Biochemist: The target is a pectinesterase inhibitor domain-containing protein from Poaceae, the grass family. The binder, a 79-residue minibinder, covers a helical surface rich in acidic side chains, with a few basic ones and some small, less polar patches between them. The structures here are computed, and so are the binding effects: they come from structure-based predictions, not from measurements.

Target sequence: MKLLQALCPLVFLLACSTSNASVLQDACKSFAAKHPETGYYAYCIKFFQADKGSGSADKRGLAAIAVKITGAAAKSTAQHIAALRASEKDTKRLAGLKDCSEVYSQAVDQTGVAAKGIASATPRGRADAVTALSAVEDAPGTCEQGFQDLGVPSPLASEDAEFRKEASIALSVTEAL

Starting binder: MEEKIERLRRYLNALPIVVKQMEILVRRIKFIIEYNPPDMSEEKKEEIIERISKKFDRMFKKIDKYLDKIEEIIDELED

Modelled complex:
């Protein structure tokens, strides 16, 4: 009785310490586990720092935040592509930029679809969101393939690489719902 | 009835995603053939066209599969 009473508070404190790990930390550990390269955990933590609510979000809130951040990045990239198209004179680069414009416009729309699916809190809504985010994750690769096929340097290589990681985080967190 | 309508909606929502990818592939082949980049070898042009054509065929088969599923659902609704 006394030994069990003394151990119960200590065991409970240790369990509370381990249970204080945030949903954010667990989500980023799961994301990083799928990517054996170093730095993916730190990238995921930094990605979520763009929204201060991430530290206290549950799994669904975290998925909604990831989609919001990714959607904003898709819009920003789409605007950059529009600016590049307005000043580009090379026919091959223009052909590649047209493809990028279309897939990033679709990515903007599909992050909206994903946000609605996550908010519904239903298995159907989750499935719709996963499908939408898979298309979002594919956008930067489709954009880069155009420049590669035409043998011209990509003006979006860094942005496409970053966006793929952002979309992958959003997809990973949404798949875990 | 409600379950069948939701299945139908899912396939209808998936079609535009595949169609956009197919549009991009068609435009790439058309660009290679019509613009005919003078600094790209004929071997390179053929490799790109073949790769894109195979991807287009796979996506077209996916469209056919979605349309088959839509038809199947419509037949079930008529019962």
């Amino acid at each position: 009785m006394k030994l069990l009473q003394a151990l119960c508070p200590l065991v409970f404190l240790l369990a509370c310490s381990t249970s204080n790990a945030s949903v954010l930390q667990d989500a980023c550990k799961s994301f990083a586990a799928k990517h054996p390269e170093t730095g993916y955990y730190a990238y995921c933590i930094k990605f979520f720092q763009a929204d201060k609510g991430s530290g206290s979000a549950d799994k669904r809130g975290l998925a909604a935040i990831a989609v919001k951040i990714t959607g904003a990045a898709a819009k920003s990239t789409a605007q950059h592509i529009a600016a590049l198209r307005a000043s580009e004179k090379d026919t091959k680069r223009l052909a590649g930029l047209k493809d990028c414009s279309e897939v990033y416009s679709q990515a903007v729309d599909q992050t909206g679809v994903a946000a609605k699916g996550i908010a519904s809190a239903t298995p159907r809504g989750r499935a719709d969101a996963v499908t939408a985010l898979s298309a979002v994750e594919d956008a930067p690769g489709t954009c880069e393939q155009g420049f590669q096929d035409l043998g011209v340097p990509s003006p979006l290589a860094s942005e496409d690489a970053e966006f793929r990681k952002e979309a992958s985080i959003a997809l990973s967190v949404t798949e875990a719902l | 009835m409600e379950e069948k309508i939701e299945r139908l909606r899912r396939y209808l929502n998936a079609l535009p995603i595949v169609v956009k990818q197919m549009e991009i592939l068609v435009r790439r082949i058309k660009f290679i053939i019509e613009y005919n980049p003078p600094d790209m070898s004929e071997e390179k042009k053929e490799e790109i066209i073949e790769r894109i054509s195979k991807k287009f065929d796979r996506m077209f088969k996916k469209i056919d599969k979605y349309l088959d599923k839509i038809e199947e659902i419509i037949d079930e609704l008529e019962d």

Biochemist: What holds the starting design in place?

Structural biologist: Mostly the binder's first helix. Its Lys20, Arg27 and Arg28 form salt bridges with the target's Asp99, Glu102 and Asp149, while its Phe31 lies against the target's Ala95 and Leu150. The second helix adds Arg51, paired with Asp149. This design is the first incumbent.

Biochemist: Begin near the start of helix 1, with glutamate 6 to asparagine. Glu6 forms a salt bridge with the target's Arg124.

Structural biologist: The mutation is computed to be neutral, so the incumbent stays. Asn6 still touches Arg124 but has no charge to pair with it. That salt bridge probably contributes little here.

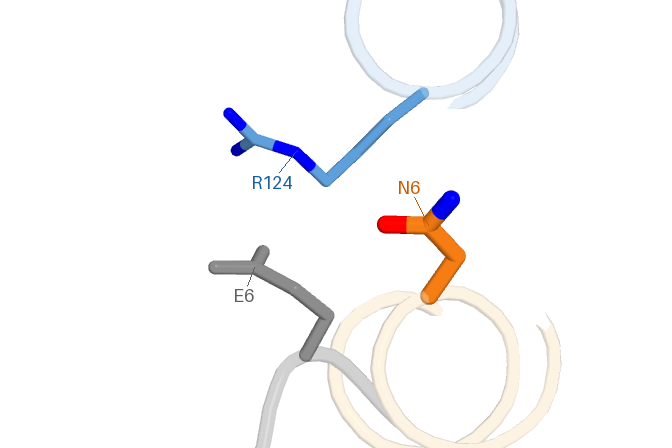
Binder residue 6 as glutamate (gray) and asparagine (orange), with the target's Arg124 in blue. In every panel, a dashed line is a polar contact in that particular model; the text goes by what most predictions agree on, which may be fewer bonds.

Biochemist: Next is arginine 27 to glutamate. Arg27 pairs with the target's Asp99 and Glu102, although Lys98 is also close.

Structural biologist: This one underperforms in silico by a wide margin, and the incumbent is kept. The model no longer places the complex with confidence, so there are no new contacts to read. A likely reason is charge: Glu27 would bring a negative group towards two acidic residues.

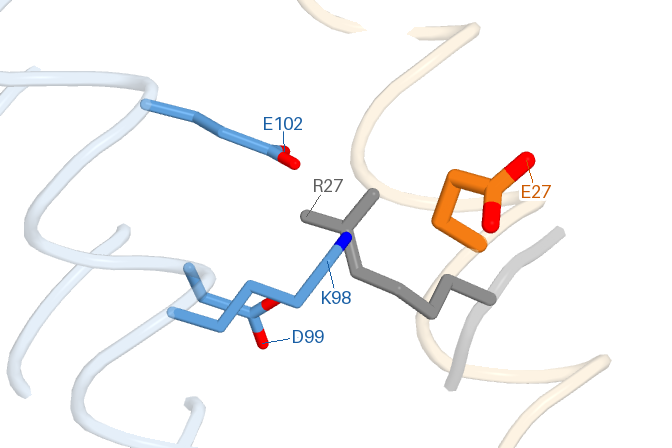
Arginine 27 to glutamate, with the target's Lys98, Asp99 and Glu102.

Biochemist: Back to position 6, now glutamate 6 to aspartate, which keeps the charge on a shorter side chain.

Structural biologist: Again there is no real computed difference, and the incumbent remains. Asp6 keeps both the contact and the salt bridge with Arg124, which fits the unchanged prediction.

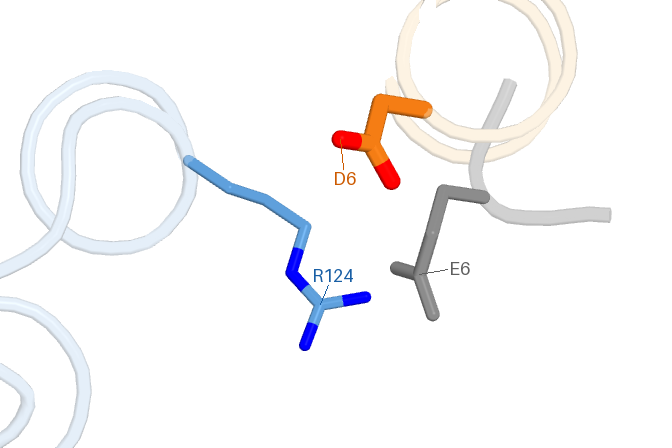
Glutamate 6 to aspartate, beside the target's Arg124.

Biochemist: Now two mutations together: alanine 14 to methionine on helix 1, and isoleucine 48 to valine on helix 2. Ala14 has no steady contact, and Ile48 lies against the target's Asp149.

Structural biologist: The pair outperforms the incumbent in silico and replaces it. Met14 now reaches Thr131, Val48 keeps its place against Asp149, and the binder's Pro37 gains contact with Lys92. The longer side chain at 14 may help, but the two mutations were not separated.

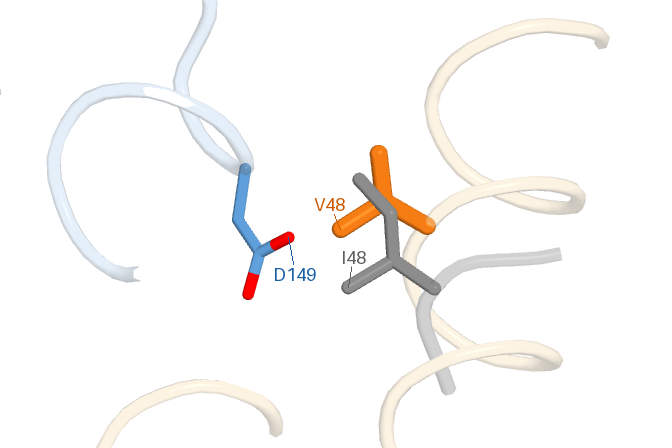
Isoleucine 48 to valine, with the target's Asp149.

Biochemist: On that new incumbent, arginine 10 becomes threonine and arginine 28 becomes phenylalanine. Arg10 only grazes the target's Asp128. Arg28 has salt bridges with Asp99 and Asp149 and also touches Leu150.

Structural biologist: The double mutant is computed to be strongly unfavorable and is dropped. No reliable pose comes back. Phe28 cannot pair with the two acids, which probably matters more than losing Arg10's light contact.

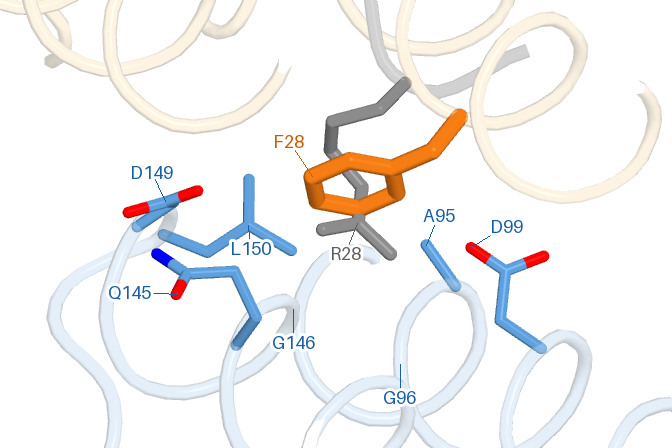
Arginine 28 to phenylalanine, among target residues including Asp99, Asp149 and Leu150.

Biochemist: On helix 2, consider lysine 55 to arginine. Lys55 has no steady contact with the target.

Structural biologist: Its predicted binding is level with the incumbent's, which stays. Yet Arg55 does gain a salt bridge with Asp149 and contact with Gln145. The contacts alone don't explain why that brings no benefit; Asp149 already has basic partners, so the extra one may be redundant.

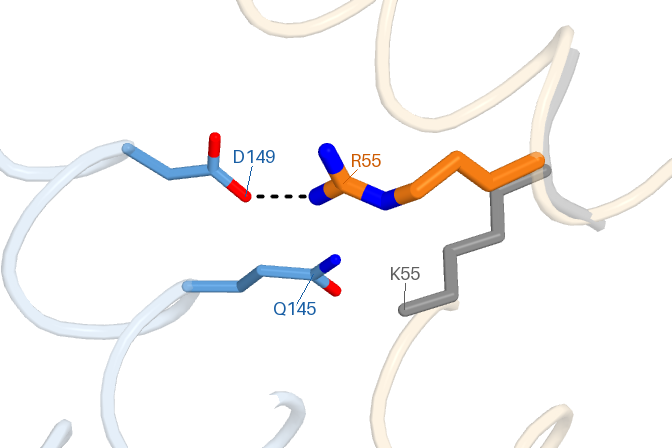
Lysine 55 to arginine, with the target's Gln145 and Asp149.

Biochemist: Positions 10 and 28 change together again: arginine 10 to lysine, arginine 28 to glutamate.

Structural biologist: This design underperforms severely in silico, so the incumbent holds. Glu28 sits near Asp99 and Asp149 with the same charge as both, and repulsion is the likely problem. Lys55 picks up a salt bridge with Asp149, evidently without making up the loss.

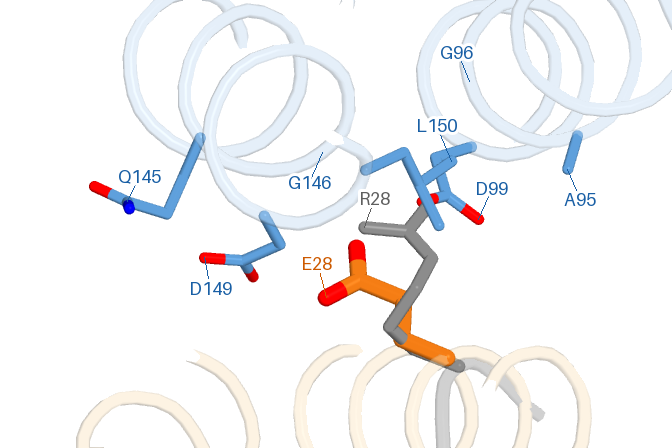
Arginine 28 to glutamate, with target residues including Asp99, Gln145 and Asp149.

Biochemist: Next, glutamate 6 to aspartate returns, joined by arginine 27 to tryptophan. In this incumbent Glu6 makes only slight contact with Arg124, while Arg27 still pairs with Asp99 and Glu102.

Structural biologist: Together they are computed to be unfavorable, and neither is carried forward. Trp27 lies against Lys98 and Glu102 but forms no salt bridge. Aspartate 6 was neutral by itself in the starting design, so suspicion falls on position 27, where bulk seems a poor substitute for positive charge.

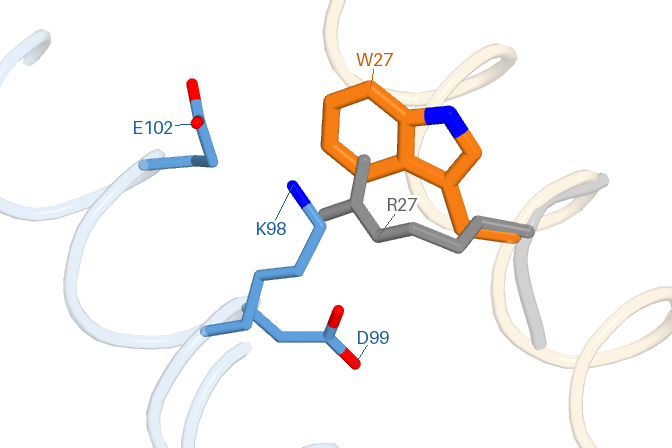
Arginine 27 to tryptophan, with the target's Lys98, Asp99 and Glu102.

Biochemist: Glutamate 6 to isoleucine is paired with isoleucine 24 to glutamate. Ile24 rests against the target's Asp99 and Thr142.

Structural biologist: The prediction falls far below the incumbent, which stays, and the pose is not trustworthy. Glu24 would put a negative charge near Asp99, a plausible cause, though isoleucine 6 was not tested separately.

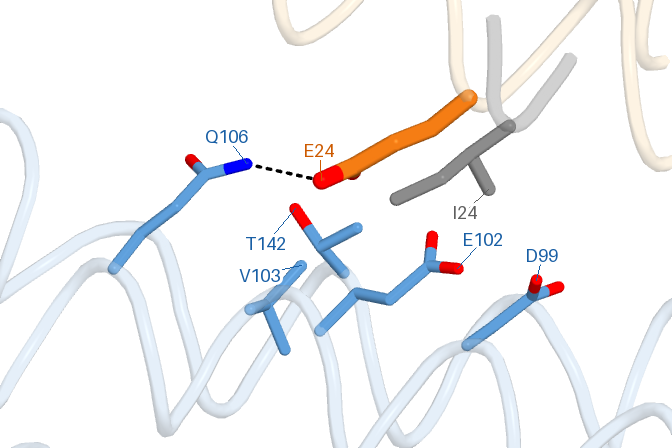
Isoleucine 24 to glutamate, with target residues including Asp99, Glu102 and Thr142.

Biochemist: Now arginine 10 to phenylalanine alone, replacing that grazing contact with Asp128.

Structural biologist: It comes out even with the incumbent in silico, so it is not adopted. Phe10 does settle against Asp128 and Thr131, but Ile17 loses its contact with Ala135. One change may offset the other.

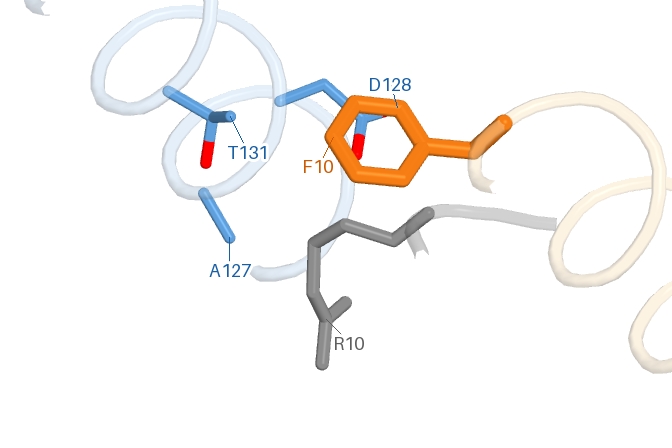
Arginine 10 to phenylalanine, with the target's Ala127, Asp128 and Thr131.

Biochemist: Two arginines go at once: arginine 28 to alanine and arginine 51 to glutamine. Arg51 makes only faint contact with Asp149 in this incumbent.

Structural biologist: The pair is computed to be highly unfavorable, and the incumbent survives. The complex has no dependable pose. Ala28 is too short and uncharged to replace Arg28's salt bridges, the likelier cause, although Arg51 may share in it.

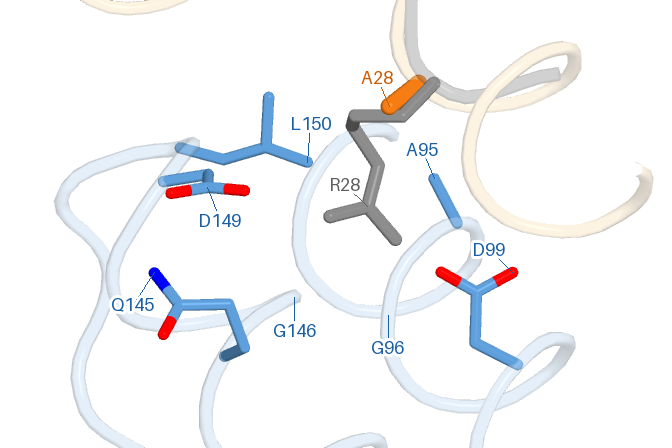
Arginine 28 to alanine, the variant laid onto the earlier design's pose, with target residues including Asp99 and Asp149.

Biochemist: Arginine 10 to phenylalanine comes back, this time with isoleucine 17 to valine. Ile17 lies against the target's Gln106, Gln110 and Ala135.

Structural biologist: This combination outperforms the incumbent in silico, and both mutations are carried forward. Phe10 again meets Asp128 and Thr131. Val17's backbone hydrogen-bonds to Gln106, and Lys62 gains a salt bridge with Asp138. As phenylalanine 10 was neutral alone, the gain depends on valine 17, either by itself or in combination; the contacts don't settle which.

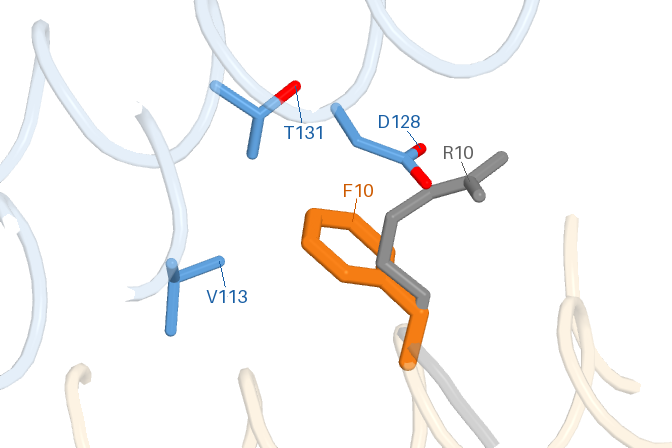
Arginine 10 to phenylalanine, the old binder laid onto the new pose, with the target's Val113, Asp128 and Thr131.

Biochemist: From there, tyrosine 11 to phenylalanine joins arginine 27 to serine. Tyr11 has no steady target contact; Arg27 keeps its two salt bridges.

Structural biologist: The design underperforms in silico and is set aside. Phe11 is also without steady contact, and Ser27 merely brushes Lys98. Lys20 loses its salt bridge with Glu102 as well. Losing the charge at 27 is the likelier cause, but the pair was not split.

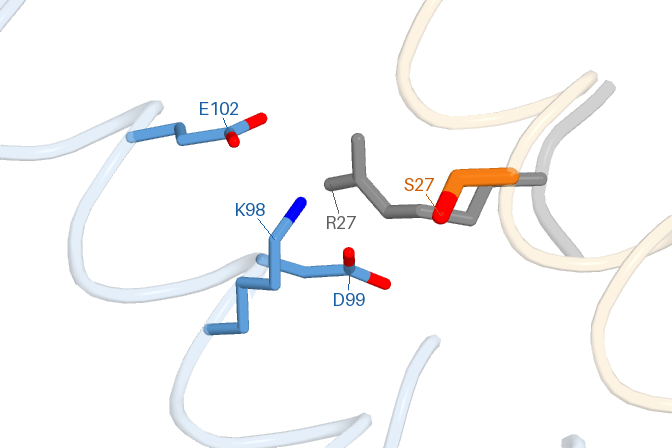
Arginine 27 to serine, with the target's Lys98, Asp99 and Glu102.

Biochemist: On helix 2, methionine 59 to phenylalanine. Met59 has no steady contact.

Structural biologist: This single mutation is computed to be favorable, and it makes the new incumbent. Phe59 lies against Asp138, and Tyr35 now touches Lys92. The larger aromatic side chain probably fills space that methionine left open.

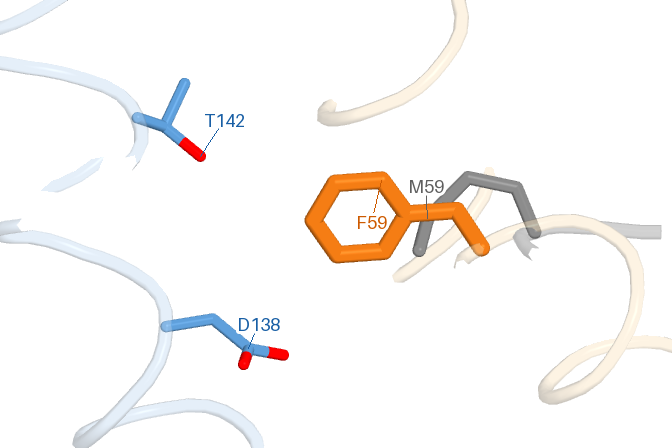
Methionine 59 to phenylalanine, with the target's Asp138 and Thr142.

Biochemist: Next, phenylalanine 10 to leucine with tyrosine 35 to methionine. Phe10 touches Asp128 and Thr131; Tyr35 touches Thr91 and Lys92.

Structural biologist: Together they underperform by a large margin in silico, and the incumbent keeps both aromatics. Leu10 retains only Asp128, Met35 has no steady contact, and Val17 loses its backbone hydrogen bond. Loss of aromatic surface is a reasonable inference, with the blame unassigned between the two.

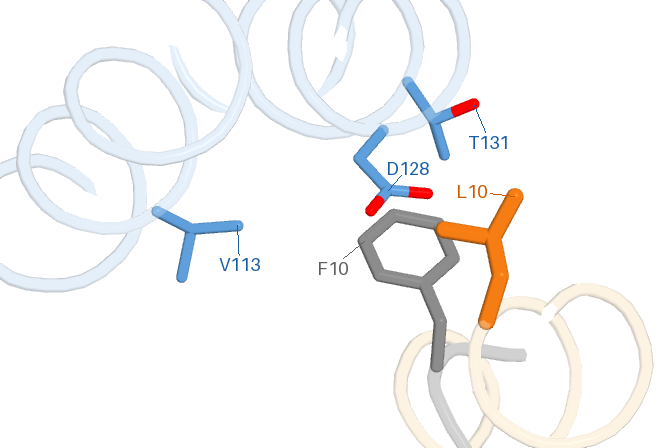
Phenylalanine 10 to leucine, with the target's Val113, Asp128 and Thr131.

Biochemist: Arginine 7 to aspartate is combined with lysine 62 to glutamine. Arg7 lies against the target's Arg124, and Lys62 has a hydrogen bond to Ser134 and a salt bridge with Asp138.

Structural biologist: The combination is computed to be unfavorable, so the incumbent stands. Asp7 does form a salt bridge with Arg124, but Gln62 has no steady contact. Losing the positive charge at 62 may outweigh the new pairing at 7, though only the pair was tested.

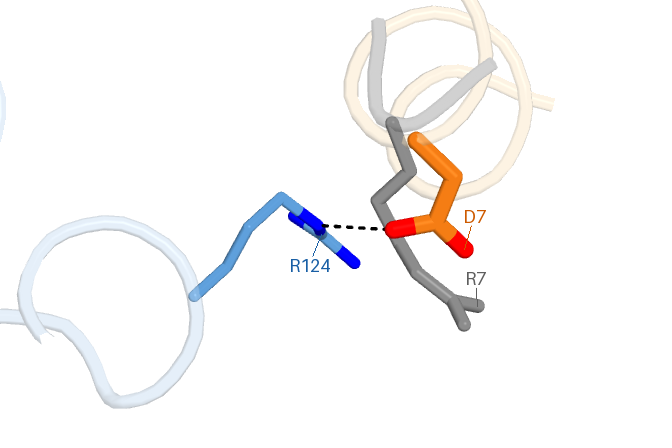
Arginine 7 to aspartate, with the target's Arg124.

Biochemist: Finally, phenylalanine 10 to leucine and methionine 14 to alanine. Met14 touches the target's Gln110 and Thr131.

Structural biologist: The prediction is far worse, and both mutations are rejected. Leu10 keeps Asp128 but not Thr131, which Ala14 only skims. Two smaller side chains probably leave this part of the interface thinly covered.

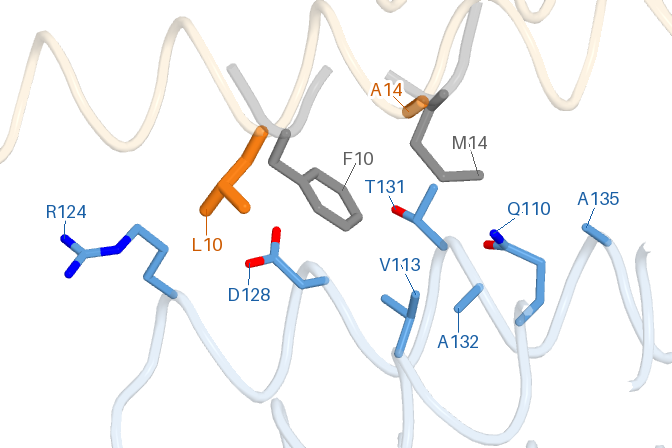
Phenylalanine 10 to leucine and methionine 14 to alanine, with target residues including Gln110, Asp128 and Thr131.

Biochemist: Which design finishes as the best?

Structural biologist: The one that brought in phenylalanine 59. It carries methionine 14, valine 48, phenylalanine 10, valine 17 and phenylalanine 59, and is predicted to bind far better than the starting design.

Final binder: MEEKIERLRFYLNMLPVVVKQMEILVRRIKFIIEYNPPDMSEEKKEEVIERISKKFDRFFKKIDKYLDKIEEIIDELED

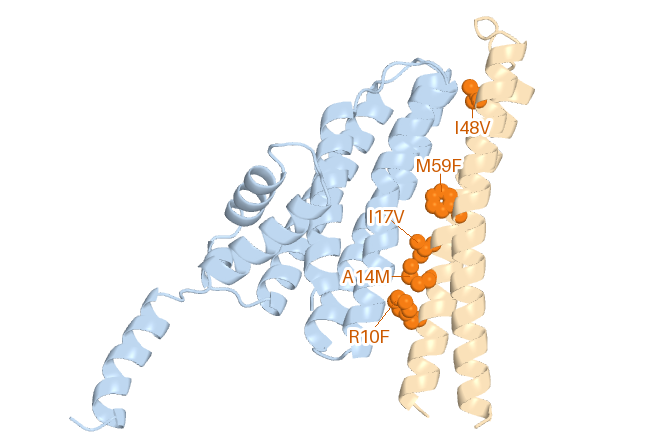
The whole final complex, target pale blue and binder pale orange, with the side chains that differ from the start as orange spheres.

Biochemist: So what does this target want from a binder?

Structural biologist: The predictions favor positive charge facing its acids. Arg27 is the clearest case: glutamate alone is strongly unfavorable, and tryptophan or serine also loses ground, each with a companion mutation. Every replacement of Arg28 does badly, always in a pair. Lys20 and Lys62 make similar pairings, but Lys62 was changed only once, in a pair, and Lys20 never.

Biochemist: And between the charges?

Structural biologist: Side chains that cover surface. Phenylalanine is favored at 59, and at 10 in company with valine 17; leucine 10 appears only in pairs that fall far behind. Methionine 14, Ile24, Phe31 and Tyr35 add contact, though Phe31 was never varied and the others changed only in pairs. Position 6 tolerates asparagine or aspartate, and 55 accepts lysine or arginine. What the predictions advise against is acid at 27 or 28, probably also at 24, and trimming 10 and 14 together.